# Binding an acidic sheet edge on a SUF system protein

This site poses a problem of mixed chemistry. Its strands place carboxylates right beside hydrophobic side chains, while the neighboring loops offer proline and tryptophan rings. A binder has to cover the nonpolar patches without stranding the acids away from water or a polar partner.

The target is an FeS assembly SUF system protein from a Lentisphaeria bacterium: MITKKQEAVEVEEEIVLTKEGLYDVIRPVIDPDIGISIVDLGLIYDILIEDSGMIEVEMTMTTPACPYGPQLVGEVEYMLRQTKGVTDVHVEIVWDPPWSIDKMDEATRLNLGLDL

The starting binder is an antibody Fv: VH: DVQLQESGPSLVKPSQTLSLTCSVTGDTKSVFSLSWIRKFPGNRLEYMGYVRFLGKTKYNPSLKSRISITRDTSKNQYYLDLNSVTTEDTATYYCANGNLDYWGQGTLVTVSA VL: DIVLTQSPATLSVTPGNSVSLSCRASQSIDEYLHWYQQKSHESPRLLIKAASILVSGIPSRFSGSGSGTDFTLSINSVETEDFGMYFCQQIYSFPYTFGGGTKLEIK

Here is the predicted structure of the unmutated complex.
Amino acid sequence: MITKKQEAVEVEEEIVLTKEGLYDVIRPVIDPDIGISIVDLGLIYDILIEDSGMIEVEMTMTTPACPYGPQLVGEVEYMLRQTKGVTDVHVEIVWDPPWSIDKMDEATRLNLGLDL
Amino acid sequence: DVQLQESGPSLVKPSQTLSLTCSVTGDTKSVFSLSWIRKFPGNRLEYMGYVRFLGKTKYNPSLKSRISITRDTSKNQYYLDLNSVTTEDTATYYCANGNLDYWGQGTLVTVSA
Amino acid sequence: DIVLTQSPATLSVTPGNSVSLSCRASQSIDEYLHWYQQKSHESPRLLIKAASILVSGIPSRFSGSGSGTDFTLSINSVETEDFGMYFCQQIYSFPYTFGGGTKLEIK
């Protein structure tokens, strides 16, 4: 029996960054007080992508006195910097509009026992 | 450490454009956004606007039609343009980083005929 | 725009005494308030962020308290280097307005 080694084809693939893909990259980042993804909590207001691969994340906190702010910022930056095609990352903490439970989708609110 | 320094004319005539430069030196990579703030005679402070990491701007509605904040990342410089000035625009102008923990020394601009 | 009203406008104090400076917001701003010091011929210096968090390098005699609409900056045992202007600033809603200031002067 002849076993063919699959020949490795070096293909130069262009990396295309999308907002949806970058949200998925940071979805594993968990708010340590609530135990829910910062994406599902609605803490990520937007992700801005420049053609050069520079990324700016608009992120909020549930309170301005949140002690985990620096930790969460660092986790988001780390996850994004490990992503192919990303050249630089900045997380901008934004307070306007203020966060509220309405920033979570209905499914997440129901899973947390929060009725509309 | 980061140093911020404002520069530009100290005297501007009414109806002209006030143009200021904020130069950033030292740990320039720690400055991701820049704000312009002015202090009027009588100690009233006004937040004018900002420019962020990827160039997004936001301007005080009181200045929206007259203000422009831009940047040149290759020079580590930020610019304020305020057009159609009047004597009411006489103030000390400051640049500051986004967290507002580093401020320039300020530059007094007088608008007078 | 959110209006911040500081009182008193001027406060005269003998060094060694303690003082409290007031900042009142026209609507609730939760804890979204900064305090600044500005001495003659200097730029503003951030003292307190988020109503109560002392900035690194600021003397521990400074403290901030309050939430909602009423905020206080306290200085325990005022020193001669403390006199100057003090401003509050809200960062709740753009534009990020400032209070009118309190002048702290030596008695």
């Amino acid at each position: 029996m002849i076993t063919k080694k699959q020949e490795a084809v070096e293909v130069e693939e262009e990396i295309v960054l999308t907002k949806e893909g970058l949200y998925d990259v940071i979805r594993p980042v968990i708010d340590p007080d609530i135990g829910i993804s910062i994406v599902d909590l609605g803490l990520i207001y937007d992700i801005l992508i420049e053609d050069s691969g520079m990324i700016e994340v608009e992120m909020t906190m549930t309170t301005p006195a949140c002690p985990y702010g620096p930790q969460l910022v660092g986790e988001v930056e780390y996850m994004l910097r490990q992503t192919k095609g990303v050249t630089d990352v900045h997380v901008e903490i934004v307070w306007d509009p203020p966060w509220s439970i309405d920033k979570m989708d209905e499914a997440t609110r129901l899973n947390l026992g929060l009725d509309l | 450490d980061v140093q911020l320094q404002e520069s530009g004319p100290s005297l501007v005539k009414p109806s002209q454009t006030l143009s200021l430069t904020c130069s950033v030196t030292g740990d320039t990579k720690s400055v991701f956004s820049l704000s312009w703030i002015r202090k009027f005679p009588g100690n009233r402070l006004e937040y004018m606007g900002y420019v962020r990491f990827l160039g997004k701007t936001k301007y005080n509605p009181s200045l929206k039609s007259r203000i422009s904040i831009t940047r040149d990342t290759s020079k580590n410089q930020y610019y304020l343009d305020l057009n159609s000035v009047t004597t009411e625009d006489t103030a000390t102008y400051y640049c500051a980083n986004g967290n507002l923990d580093y401020w320039g020394q300020g530059t007094l601009v007088t608008v007078s005929a | 725009d959110i209006v911040l009203t500081q009182s008193p406008a001027t406060l005269s104090v003998t060094p060694g005494n303690s003082v409290s400076l007031s900042c009142r917001a026209s609507q609730s701003i939760d804890e979204y308030l900064h305090w600044y010091q500005q001495k003659s011929h200097e730029s503003p210096r951030l003292l307190i962020k988020a109503a109560s968090i002392l900035v690194s390098g600021i003397p521990s005699r400074f403290s901030g308290s309050g939430s909602g609409t009423d905020f206080t900056l306290s200085i325990n045992s005022v020193e001669t280097e403390d006199f100057g202007m003090y401003f509050c600033q809200q960062i709740y809603s753009f534009p990020y307005t400032f209070g009118g200031g309190t002048k702290l002067e030596i008695k």

Residues are numbered sequentially along each chain, without an antibody numbering scheme. Binder residues are marked heavy or light, and all others belong to the target. Every structure and effect here is a model's prediction, plausible but unconfirmed by experiment. Each mutant is built on and compared with the baseline, the best design so far.

## 1. Three loops at once

Heavy p.Phe32Gln + heavy p.Leu54Pro + light p.Tyr32Ile is predicted to diminish binding sharply. In the baseline, heavy Phe32 rests on His90, heavy Leu54 covers Leu48, Glu50 and Met54 through Glu56, and light Tyr32 meets Pro64 and Trp95. The mutant cannot be placed reliably. Losing two rings and constraining CDR-H2 with proline could all contribute, but their effects cannot be separated.

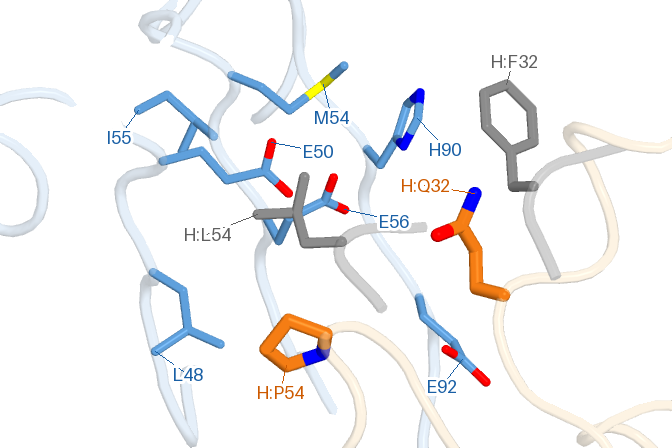
Heavy p.Leu54Pro + heavy p.Phe32Gln near Leu48, Glu56 and His90, with old side chains gray, new ones orange and target residues blue. The close-ups each come from a single predicted structure, whose polar contacts are dashed; the text follows the consensus of the predictions, so the two can differ.

## 2. A hydroxyl in CDR-H1

Heavy p.Phe32Tyr brings a predicted gain and enters the baseline. Both rings lie against His90, so the contacts do not explain the difference. A hydroxyl may simply suit these polar surroundings.

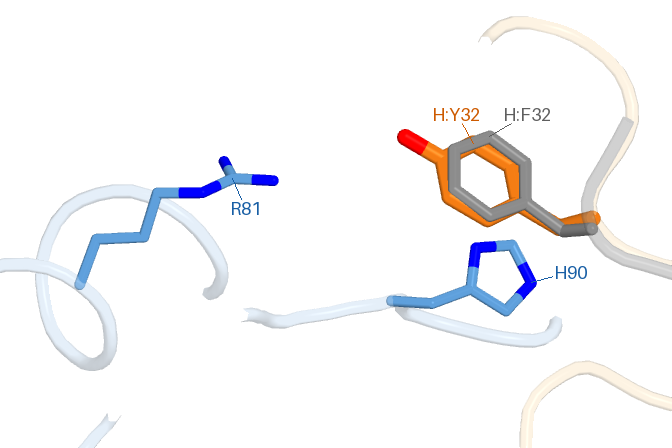
Heavy p.Phe32Tyr with target Arg81 and His90.

## 3. Leucine at heavy 53

Heavy p.Phe53Leu is predicted to be deleterious. The CDR-H2 phenylalanine spans Met54, Glu56, Asp88 and His90, and its backbone hydrogen-bonds to Glu56. Leucine keeps only Met54, and other contacts fall away, including heavy Arg52's packing on Glu56. In this pose, the smaller side chain seems unable to bridge the strands.

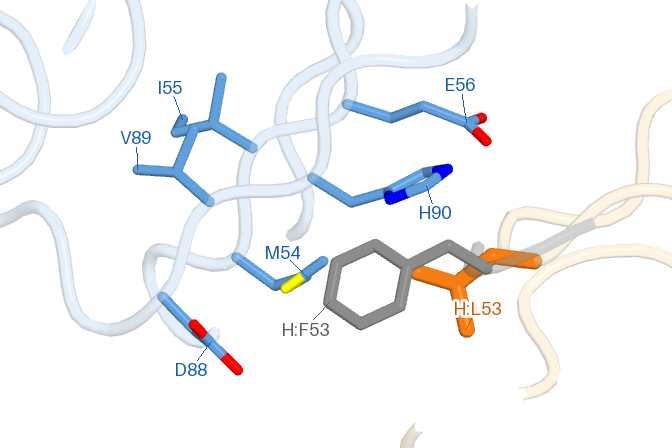
Heavy p.Phe53Leu with target Met54, Glu56, Asp88 and His90.

## 4. Isoleucine at heavy 53

Heavy p.Phe53Ile gives a predicted loss. Isoleucine only grazes Met54 and Glu56, and light Phe94 loses a backbone hydrogen bond to Asp96. Hydrophobicity alone apparently cannot replace the ring's reach here.

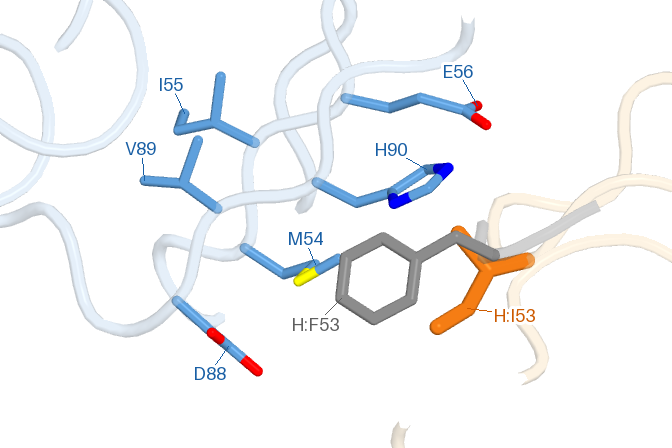
Heavy p.Phe53Ile with target Met54, Glu56, Asp88 and His90.

## 5. A hydroxyl in CDR-L3

Light p.Tyr96Phe is predicted to be neutral, and the baseline keeps tyrosine. Phenylalanine sits more closely against Asp96, which tyrosine only brushes, but the extra packing brings no evident benefit.

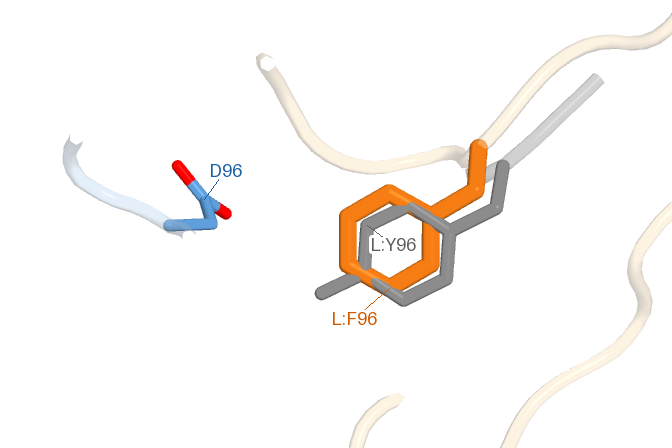
Light p.Tyr96Phe beside target Asp96.

## 6. Tryptophan in CDR-L1

Light p.Glu31Trp is predicted to diminish binding. Glutamate skims Thr63 and Pro64, whereas tryptophan settles against Pro64. Aromatic rings often pair well with proline, so this contact leaves the loss unexplained.

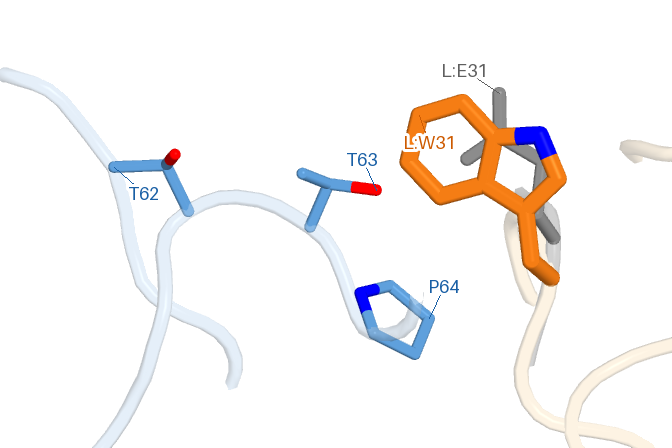
Light p.Glu31Trp near target Thr63 and Pro64.

## 7. Methionine at heavy 54

For heavy p.Leu54Met, the prediction is a loss. Methionine keeps leucine's contacts with Leu48, Glu50, Met54 and Glu56, adding Ile55 and a backbone hydrogen bond to Glu56. However, heavy Phe53 loses its own bond to Glu56, and heavy Arg52 stops packing there. The longer side chain may gain contacts at its neighbors' expense.

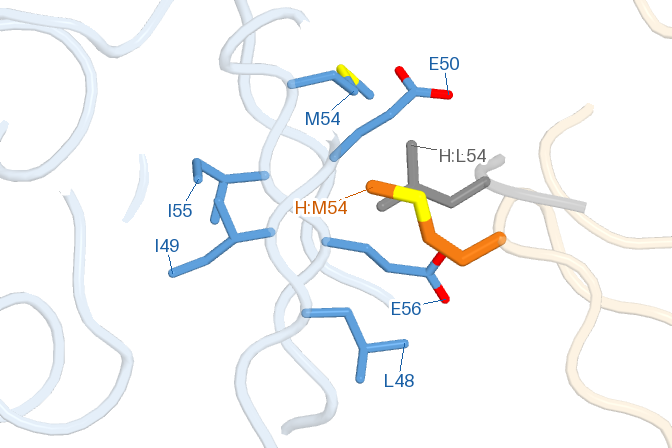
Heavy p.Leu54Met with target Leu48, Glu50, Met54, Ile55 and Glu56.

## 8. Histidine at heavy 53

Heavy p.Phe53His is predicted to be strongly deleterious. No dependable pose emerges to replace phenylalanine's span from Met54 to His90. Imidazole is flat but smaller and more polar, suggesting that this position needs nonpolar surface.

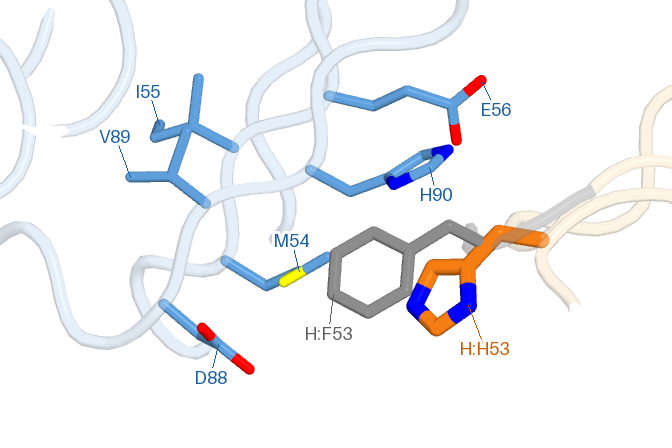
Heavy p.Phe53His with target Met54, Glu56, Asp88 and His90.

## 9. One carbon in CDR-L2

Light p.Ile53Val is predicted to boost binding and joins the baseline. Both residues touch Ala65. Valine is evidently enough to cover that small side chain, though the contacts do not show why it is preferred.

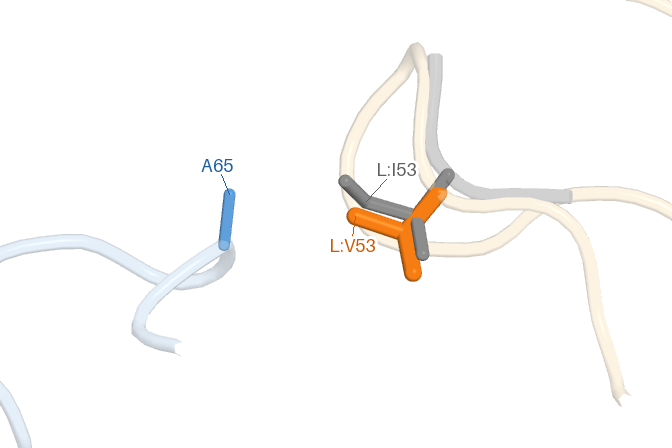
Light p.Ile53Val beside target Ala65.

## 10. CDR-H2 with two light-chain loops

Heavy p.Phe53Leu + light p.Asp30Glu + light p.Tyr96Phe yields a predicted gain, and all three mutations are carried forward. The pose shifts. Heavy Leu53 lies on Glu56, His90 and Glu92, away from phenylalanine's partners Met54 and Asp88, and the backbone hydrogen bond moves from Glu56 to Glu58. Heavy Tyr32 extends onto Val91 and Glu92, and heavy Ser33 hydrogen-bonds to Glu92. Heavy Arg52 gives up its salt bridge to Glu56 and its packing on Glu56 and Glu92.

Light Phe96 again rests on Asp96, while neither acid at light 30 makes a lasting contact. On the earlier baseline, heavy Leu53 alone is a predicted loss and light Phe96 is neutral. The benefit probably comes from the new seating, and no single mutation can take the credit.

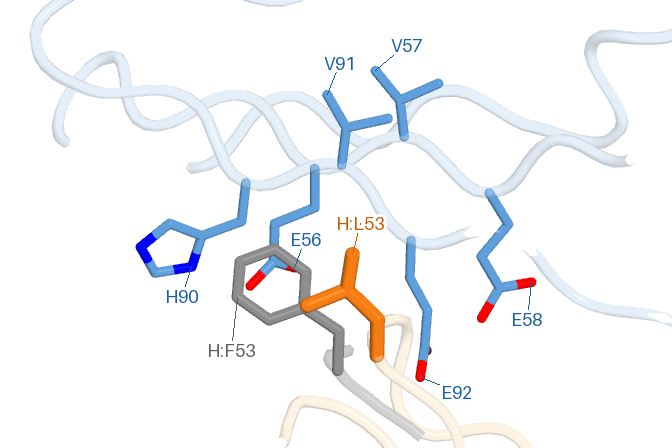
Heavy p.Phe53Leu with target Glu56, Glu58, His90 and Glu92, the old binder overlaid on the new pose.

## 11. CDR-H2 with CDR-L3

Heavy p.Leu53Lys + light p.Tyr92Pro + light p.Phe96Trp produces a large predicted loss. Lysine reaches only Met54, abandoning leucine's contacts and backbone bond. Light Pro92 still meets Pro98, but light Trp96 scarcely reaches Asp96. The pose moves, restoring heavy Arg52's salt bridge to Glu56 while heavy Tyr32 and Ser33 let go of Glu92. That trade may explain the loss, though the mutation responsible is unclear.

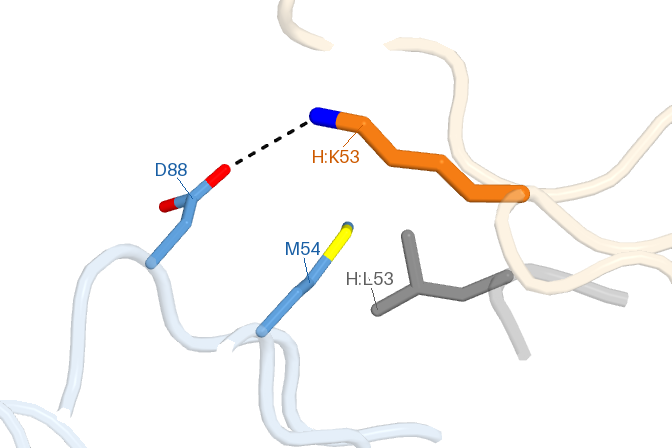
Heavy p.Leu53Lys with target Met54 and Asp88, the old binder overlaid on the new pose.

## 12. Arginine at heavy 53

Heavy p.Leu53Arg is predicted to diminish binding severely. A cation might seem suited to leucine's place between Glu56 and Glu92, yet the model finds no convincing pose. As with histidine, the likely lesson is that this position needs nonpolar packing despite the surrounding acids.

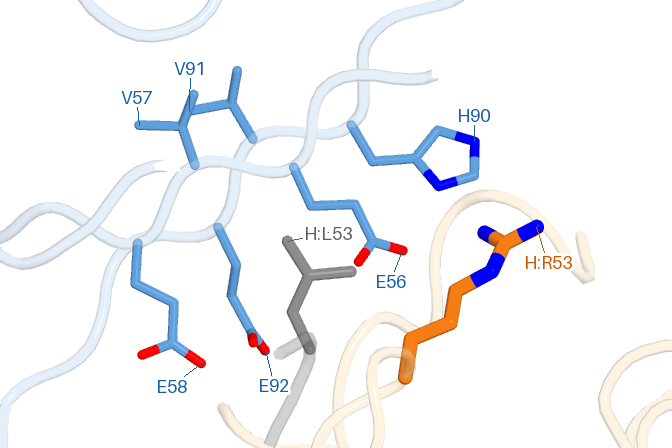
Heavy p.Leu53Arg overlaid on the baseline pose, with target Glu56, Glu58, His90 and Glu92.

## 13. Isoleucine at heavy 54

Heavy p.Leu54Ile is predicted to be highly deleterious. Leucine now covers Asp46, Leu48, Glu56 and Glu58, with a backbone hydrogen bond to Glu58. Isoleucine sits on Leu48, Glu50 and Glu56 and lacks that bond. Heavy Arg52 regains its Glu56 salt bridge, but heavy Tyr32 leaves Val91 and Glu92, and heavy Tyr50 loses its hydrogen bond to Asp96. Branching next to the backbone may spoil a fit that depends on leucine's shape.

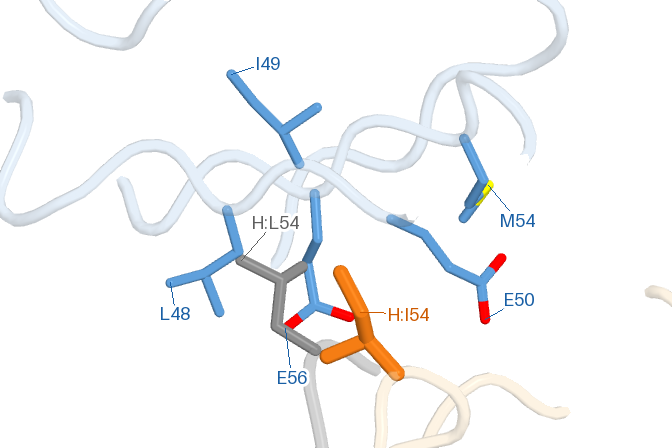
Heavy p.Leu54Ile with target Leu48, Glu50 and Glu56, the old binder overlaid on the new pose.

## 14. Smaller side chains in two loops

With heavy p.Tyr50Leu + heavy p.Leu54Gly + light p.Phe94Gln, the predicted loss is large. Heavy Leu50 cannot make tyrosine's hydrogen bond to Asp96, and heavy Gly54 hardly reaches Glu50 and Glu56. Light Gln94 sits closer against Asp96 than phenylalanine does. Hydrogen bonds from heavy Arg52 to the Asp96 backbone and from the heavy Leu53 backbone to Glu58 also disappear. Two anchoring regions seem to loosen together, so no one mutation can be blamed.

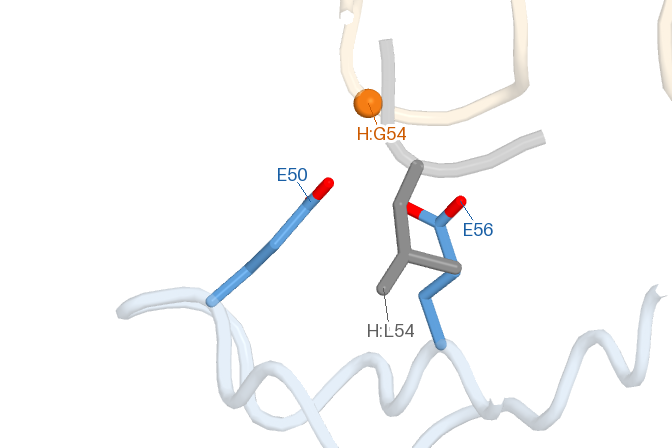
Heavy p.Leu54Gly with target Glu50 and Glu56, the old binder overlaid on the new pose.

## 15. Alanine in CDR-L1

Light p.Tyr32Ala is predicted to diminish binding greatly. Tyrosine lies against Pro64, Trp95 and Pro98, and with alanine the complex has no trustworthy pose. The ring probably anchors the light chain across both target loops, a span that a methyl group cannot cover.

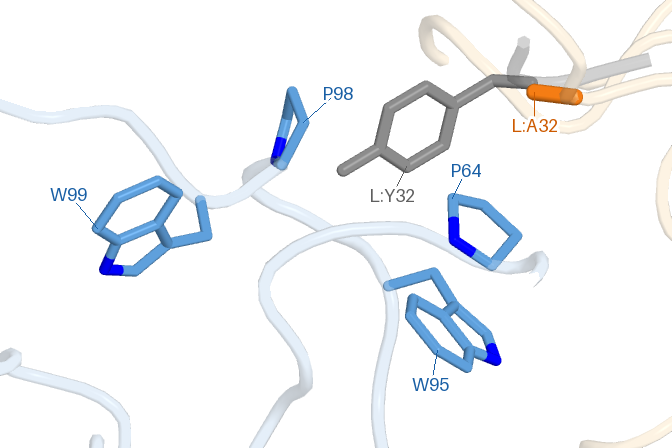
Light p.Tyr32Ala with target Pro64, Trp95 and Pro98.

## The resulting design

Mutant 10 is the best overall, with a confidently modelled interface and a large predicted gain over the start. It carries heavy p.Phe32Tyr + heavy p.Phe53Leu + light p.Asp30Glu + light p.Ile53Val + light p.Tyr96Phe.

Its sequence is: VH: DVQLQESGPSLVKPSQTLSLTCSVTGDTKSVYSLSWIRKFPGNRLEYMGYVRLLGKTKYNPSLKSRISITRDTSKNQYYLDLNSVTTEDTATYYCANGNLDYWGQGTLVTVSA VL: DIVLTQSPATLSVTPGNSVSLSCRASQSIEEYLHWYQQKSHESPRLLIKAASVLVSGIPSRFSGSGSGTDFTLSINSVETEDFGMYFCQQIYSFPFTFGGGTKLEIK

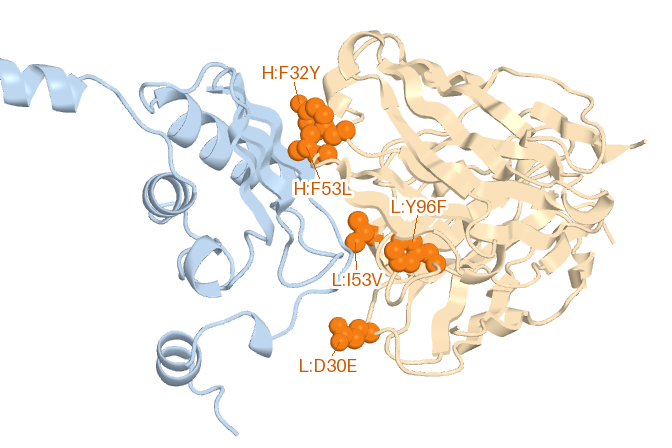
The final complex, with the target pale blue, the binder pale orange and side chains that differ from the start as orange spheres.

## What this target wants

On the strands, the predictions favor tyrosine at heavy 32 over His90 through Glu92, and leucine at heavy 54 across Leu48 and its acidic neighbors. Heavy 53 needs a nonpolar residue matched to the pose: phenylalanine in the original seating, leucine in the shifted one.

The modelled acids find polar partners around this packing. Glu58 pairs with heavy Arg52 and the backbone of heavy 53 and 54, Glu92 with heavy Ser33, and Asp96 with heavy Tyr50, Arg52 and Lys58.

At the loops, the predictions favor keeping light Tyr32 against Pro64, Trp95 and Pro98, with light Val53 on Ala65. Light Ile91 and Tyr92 add packing on Trp95 and Pro98.

They disfavor polar or cationic residues at heavy 53, methionine or isoleucine at heavy 54, tryptophan at light 31 and removal of the light 32 ring. An added contact or salt bridge is not expected to help if it unseats the rest of CDR-H2.